# Shaping a nanobody against a Phytophthora putative alpha-glucosidase

The target was a putative alpha-glucosidase from Phytophthora, or possibly one domain of it.

Target sequence: MPVHMRGGTILAMHQPALTTTSARLTPFDILVALSYTGDASGELFLDDGETINPNATIVSFTASVGMFKCTAVQNHYVDAHTSLVNKVIVLGVTSSPSRVSLGFISNYDSDTQRLEIDLTSANQTIDTDFSIIWE

Starting nanobody: EVQLVESGGGLVQPGGSLRLSCAASGRTFDRLVMGWFRQAPGQEREFVALILPRSGSTDYSDSAKGRFTISRDNAKNTVYLQMNSLKPEDTGVYFCAATDDFFLEFDYWGQGTQVTVSS

Structure prediction before any mutation:
């Protein structure tokens, strides 16, 4: 099912796997939809998915023009340490950037204003603080 | 080569405001990421704020968010730090910093300006 994404939102999604448990171990793609003012935010909640669990990890995302930031607000879910970030996709990028501070620019499409930043070589975990700057 | 000169430090009462300025000389101010750092006595230097050269996008430390505002004036080659609602724990030497390296390893530093928040 296609997902409609409002401007000003950030979603993190696991890559597909055969089981829900295995899916929690696949890398994340992070989708950033900048608003008309150039902002976005979102959160990711990670737990074992089985019960009400006060031992969860909460990750906060913020973005602005040329900047993405990930902050671990609460980091109590042990298995979050194994989840890497595969890529960050930014919608609403109006000009082609030439530099990025983490990973590398794997694609930019000016017609859709879509930027892809590949993080596969960075070994960046989702449950730690990091930022990405591009221009 | 970039040289940075801070000004605007001083003594202020808790709850007060100060505006720091940093004049940059040399070429290519419009390519520089500009930032402010501070160092309290006996502490390590800590990040306060940064501002990107083209987009003007900003980032702040947790202690600065909501109280401090970084801005830049490319026509004057100057960066500012507006500090409101100052607290005694904001006391320290404030350093302007700059880099043209996108990995945010700041290469150029000012001499620092003292900010003291005390009744």
């Amino acid at each position: 099912m296609p997902v409609h994404m409002r401007g000003g939102t950030i979603l993190a999604m696991h890559q597909p796997a055969l089981t829900t448990t295995s899916a929690r171990l696949t890398p994340f793609d992070i989708l950033v939809a900048l608003s008309y003012t150039g902002d976005a935010s979102g959160e990711l909640f990670l737990d074992d998915g089985e019960t009400i669990n006060p031992n969860a990890t909460i990750v906060s995302f913020t973005a602005s023009v040329g900047m993405f930031k990930c902050t671990a607000v609460q980091n109590h879910y042990v298995d979050a340490h194994t989840s890497l970030v595969n890529k960050v996709i930014v919608l609403g990028v109006t000009s082609s950037p030439s530099r990025v501070s983490l990973g590398f620019i794997s694609n930019y499409d000016s017609d859709t204003q879509r930027l892809e930043i590949d993080l596969t070589s960075a070994n960046q975990t989702i449950d730690t603080d990091f930022s990405i700057i591009w221009e | 080569e970039v040289q940075l000169v801070e000004s605007g430090g001083g003594l202020v009462q808790p709850g007060g405001s100060l505006r720091l300025s940093c004049a940059a000389s040399g070429r290519t101010f419009d390519r520089l990421v500009m930032g402010w750092f501070r160092q309290a006595p006996g502490q390590e230097r800590e990040f306060v704020a940064l501002i990107l050269p083209r987009s003007g996008s900003t980032d702040y430390s947790d202690s600065a968010k909501g109280r401090f505002t970084i801005s830049r004036d490319n026509a004057k080659n100057t960066v500012y730090l507006q500090m409101n609602s100052l607290k005694p724990e904001d006391t320290g030497v404030y350093f302007c910093a700059a880099t043209d390296d996108f990995f945010l390893e700041f290469d150029y530093w000012g001499q620092g300006t003292q900010v003291t928040v005390s009744s």

The site spanned three stretches of target strand and loop: S64 to K69, the segment around R99 and S101, and I133 to E135. It combined hydrophobic side chains, such as M67 and I133, with charged ones, and the nanobody approached it through its CDR2 and CDR3 loops.

All structures were modelled, and every verdict on binding was a prediction drawn from them, not a measurement. Each candidate carried replacements in the best nanobody so far, called the baseline. Numbering ran sequentially along each chain, without an antibody scheme.

## 1. S55E and F102L

Binder S55 hydrogen-bonded to the backbone of target V65 and also reached target E135, while F102 lay against target R99, V100, I133, W134 and E135. The candidate was predicted to bind more weakly and could not be placed reliably. A glutamate so near target E135 may have been repelled.

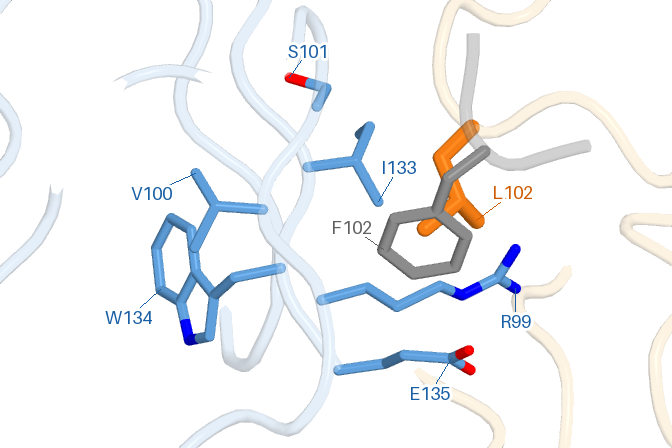
F102L beside target R99 to S101 and I133 to E135, with the old side chain gray, the new one orange and target residues blue. Throughout, dashed lines are the polar contacts of just the one model drawn; the text follows the consensus of the predictions, so the two can differ.

## 2. D59Y, D100Y and L104D

Binder D59 formed a salt bridge with target K69, D100 made a backbone hydrogen bond with target R99, and L104 rested on target I133. The modelled interface deteriorated, leaving no dependable pose. Removing a charge pair and putting an acid beside a hydrophobic residue were both plausible costs.

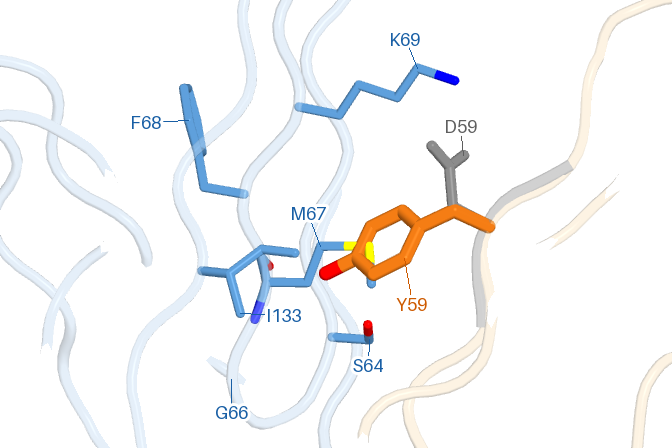
D59Y laid onto the baseline pose, near target S64, M67, K69 and I133.

## 3. S55L and L104I

These replacements altered the serine bonded to the backbone of target V65 and the leucine touching target I133. Together they were expected to hurt. The new contacts were uncertain, but leucine lacks serine's hydroxyl, so a hydrogen bond may have been lost.

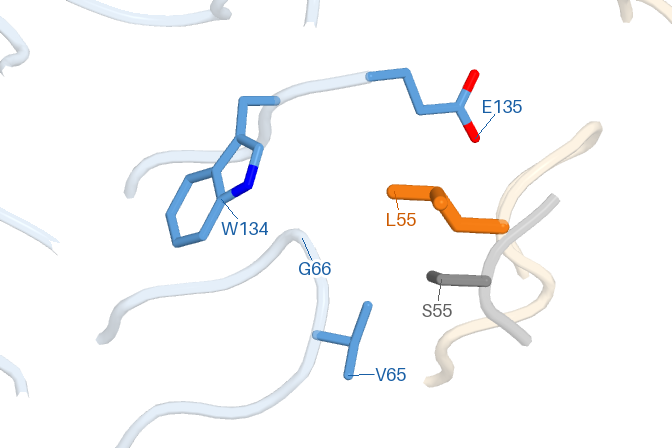
S55L with target V65, G66, W134 and E135.

## 4. L50D, R54T and F102K

Binder L50 grazed target M67, R54 made a backbone hydrogen bond with target E135, and F102 covered the patch around target V100 and I133. The result was a predicted loss, with no trustworthy placement. New charges beside nonpolar surface were probably costly to strip of water.

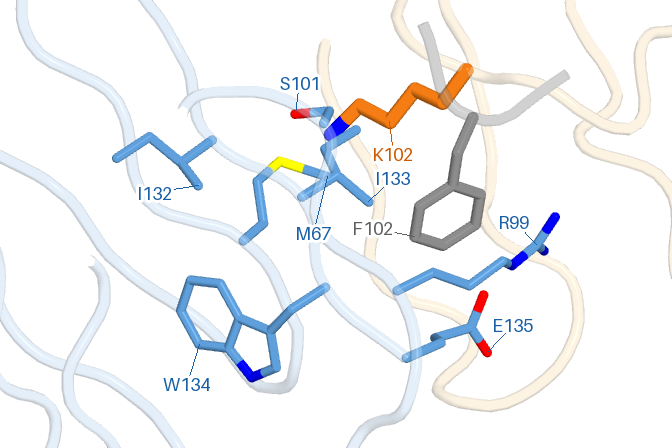
F102K laid onto the baseline pose, near target R99, S101, I133, W134 and E135.

## 5. S55F and S57L

Both binder serines hydrogen-bonded to the backbone of target V65, and S57 also bonded to target S64. This candidate was predicted to bind worse. Its position was unresolved, but bulky nonpolar side chains seemed poor substitutes for small hydroxyl-bearing ones so close to the target backbone.

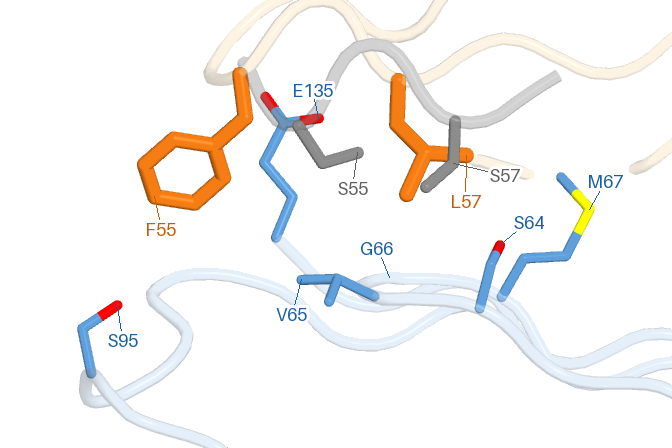
S55F and S57L beside target S64 to M67 and E135.

## 6. P53N, D59K and L104W

Binder P53 leaned on target E135, D59 paired with target K69, and L104 met target I133. Weaker binding was predicted, and no convincing arrangement emerged. The new lysine may have repelled target K69, and tryptophan may have been too large.

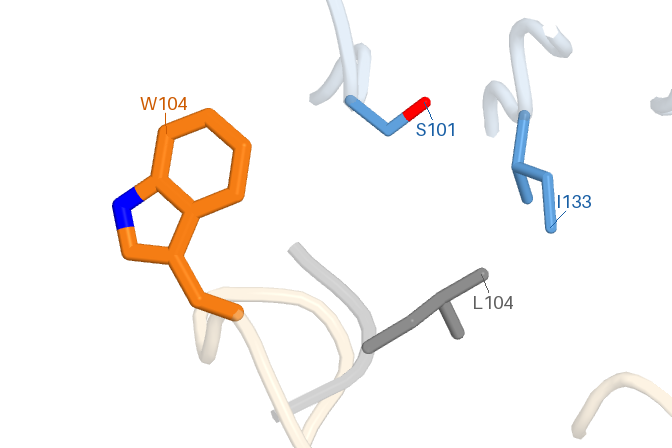
L104W laid onto the baseline pose, with target S101 and I133.

## 7. P53S, F102L and F103N

Binder P53 touched target E135 without hydrogen bonding, F102 spanned target R99, V100 and I133 to E135, and F103 rested on target S101. The candidate was predicted to bind far more tightly and became the baseline.

S53 now hydrogen-bonded to target E135. Binder L102 kept the ring's partners except target W134, while N103 lay against the target's own L102 and hydrogen-bonded to its backbone. New polar bonds and a more compact hydrophobic side chain plausibly improved the fit, although no single replacement could be credited.

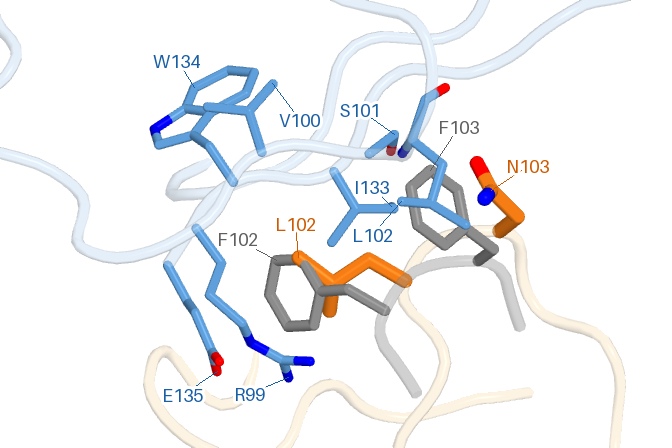
Binder F102L and F103N with target R99 to L102 and I133 to E135.

## 8. E105N and F106Y

Neither of these CDR3 residues touched the target consistently. The modelled interface improved, and both replacements were carried forward. The new residues made no lasting contact either, and binder N103 lost its interactions with target L102, so the contacts did not explain the gain.

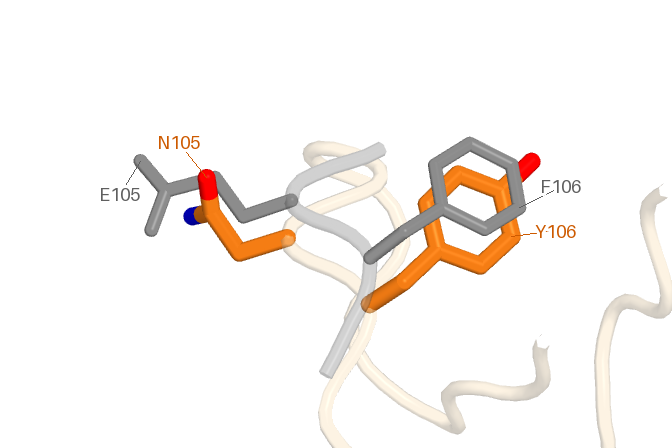
E105N and F106Y, with no target residue close enough to draw.

## 9. R54Y, D100Y and L102P

In this baseline, binder R54 only brushed target E135, D100 retained its backbone bond with target R99, and L102 contacted target R99 to S101, I133 and E135. A large predicted loss followed, without a reliable pose. Proline restricts the backbone and may have distorted CDR3, though either tyrosine could have contributed.

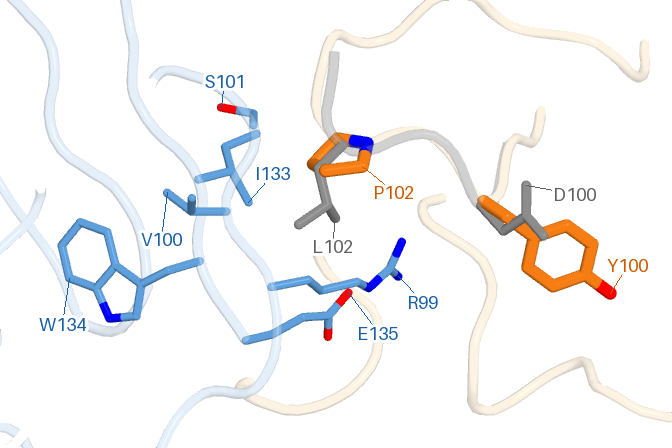
L102P and D100Y laid onto the baseline pose, beside target R99 to S101 and I133 to E135.

## 10. R54N, S55H and L102I

Binder R54 lightly touched target E135, S55 bonded to the backbone of target V65, and L102 sat against target V100, I133 and their neighbours. The candidate was predicted to bind more weakly.

N54 remained marginal, I102 added contact with target W134, and H55 touched target V65 without the hydrogen bond. That missing bond was a likely cost, and isoleucine's different branching may also have mattered.

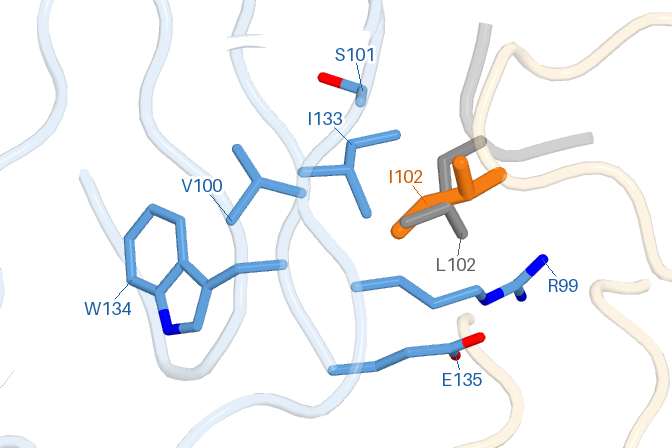
L102I with target R99 to S101 and I133 to E135.

## 11. R31P, S53A and L104G

Binder R31 skimmed target R99, S53 hydrogen-bonded to target E135, and L104 covered target I133. The modelled interface deteriorated sharply.

None of the new residues held a contact. Binder L32 and L50 settled against target R99 and M67 respectively, while D59 stopped packing against target K69. Removing the hydroxyl and the leucine side chain probably let the nanobody shift into a poorer fit.

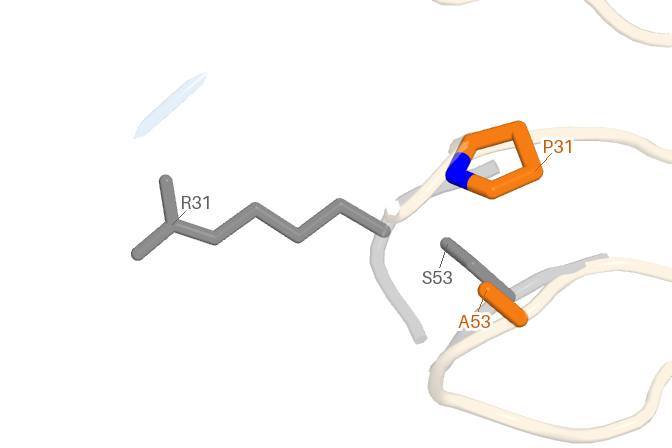
R31P and S53A, with the old binder laid onto the new pose and no target residue close enough to draw.

## 12. S57P, L102F and L104F

Binder S57 bonded to the backbone of target V65, and both leucines touched target I133. Much worse binding was predicted, with the geometry left uncertain. Proline removed a bonding hydroxyl, and two aromatic rings may have crowded the surface that the leucines had shared.

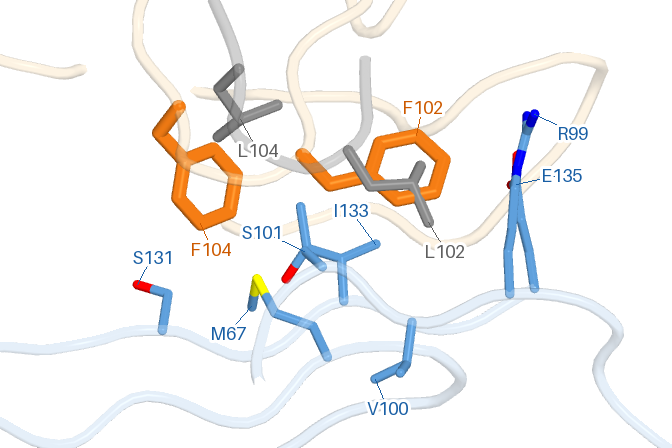
L102F and L104F near target M67, R99 to S101, I133 and E135.

## 13. T28G, V33I and R54K

Binder T28 and V33, in CDR1, had no persistent target partner, and R54 only just reached target E135. This candidate was predicted to bind better and became the baseline.

K54 packed against target E135, while G28 and I33 stayed out of regular contact. Lysine may have fitted beside the acid better than arginine, but no salt bridge appeared, and indirect effects from CDR1 remained possible.

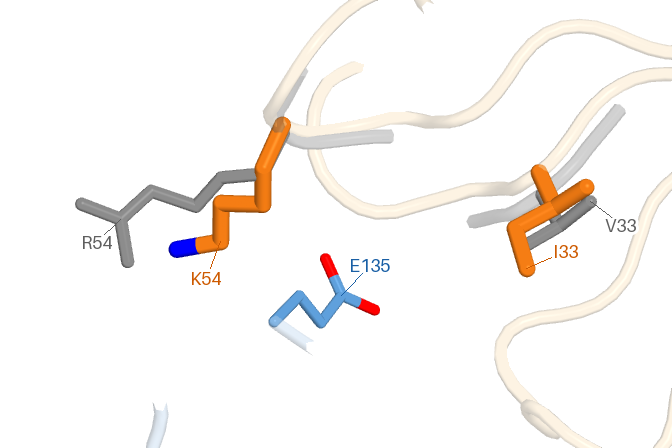
R54K and V33I with target E135.

## 14. G28A, D30S and R31E

None of these CDR1 residues engaged the target steadily. Predicted binding was essentially unchanged, and the baseline was kept. The new residues found no partners either, which probably explained why even a charge reversal was tolerated.

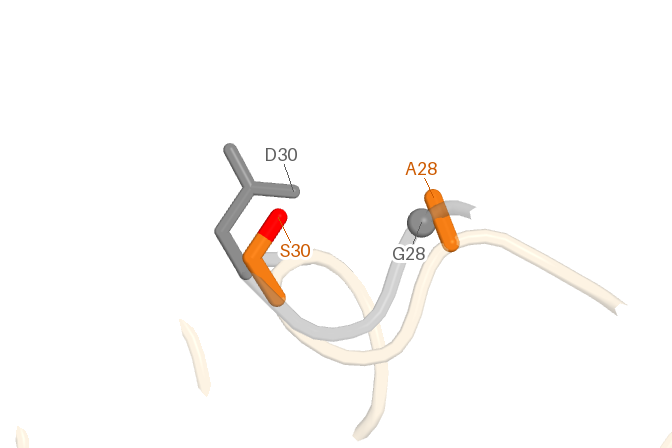
G28A and D30S, with no target residue close enough to draw.

## 15. L50T, S55D and L102P

Binder L50 made glancing contact with target M67, S55 bonded to the backbone of target V65, and L102 occupied the patch around target V100 and I133. The replacements were expected to hurt badly, and the model gave no firm placement. As in candidate 9, proline may have bent CDR3 unfavourably, while aspartate may have disrupted the serine's backbone bond.

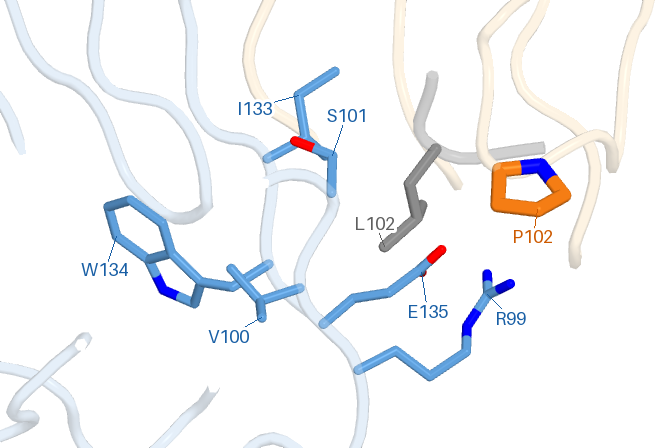
L102P laid onto the baseline pose, beside target R99 to S101 and I133 to E135.

## 16. D59N, D100S and L102F

Binder D59 formed the salt bridge with target K69, D100 made the backbone bond with target R99, and L102 touched target R99 to S101, I133 and E135. The predicted loss was large.

N59 made a hydrogen bond in place of the salt bridge, S100 preserved the backbone bond, and F102 added target W134. Removing two acids near the target's basic K69 and R99 may have weakened electrostatic attraction, and the ring may have fitted less well despite touching more.

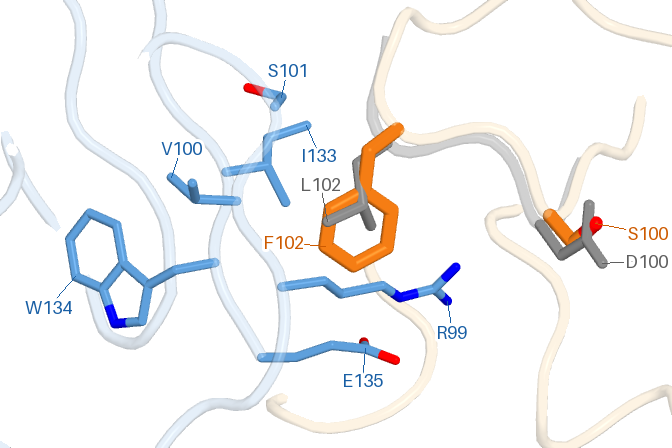
L102F and D100S with target R99 to S101 and I133 to E135.

## The final design

Candidate 13 was the best overall, with a confidently modelled interface and far better predicted binding than the start. It carried T28G, V33I, P53S, R54K, F102L, F103N, E105N and F106Y.

Final sequence: EVQLVESGGGLVQPGGSLRLSCAASGRGFDRLIMGWFRQAPGQEREFVALILSKSGSTDYSDSAKGRFTISRDNAKNTVYLQMNSLKPEDTGVYFCAATDDLNLNYDYWGQGTQVTVSS

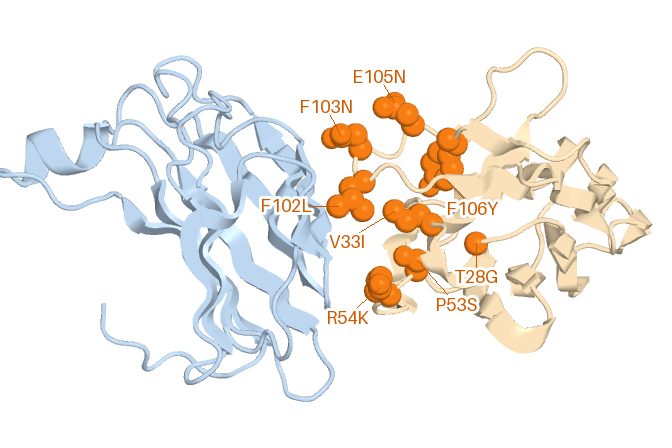
The final complex, with the target pale blue, the binder pale orange and side chains that differ from the start as orange spheres.

## What the target wanted from a binder

Because replacements always came in groups, preferences at single positions were inferences. In CDR2, the predictions favoured small hydrogen-bonding side chains: S53 for target E135, S55 for the backbone of target V65, and S57 for that backbone and target S64. They also favoured complementary charges, with K54 beside target E135 and D59 paired with target K69. Binder L52, never varied, supplied nonpolar contact with target G66, M67 and I133.

In CDR3, they favoured medium-sized hydrophobic side chains, with L102 against target V100, I133 and their neighbours and L104 on target I133, alongside D100 near target R99. Binder N105 and Y106 were jointly expected to help despite lacking steady contacts.

The predictions disfavoured candidates that replaced the CDR2 serines, removed the acid at binder position 59, put proline or lysine at 102, restored phenylalanine there, or exchanged L104.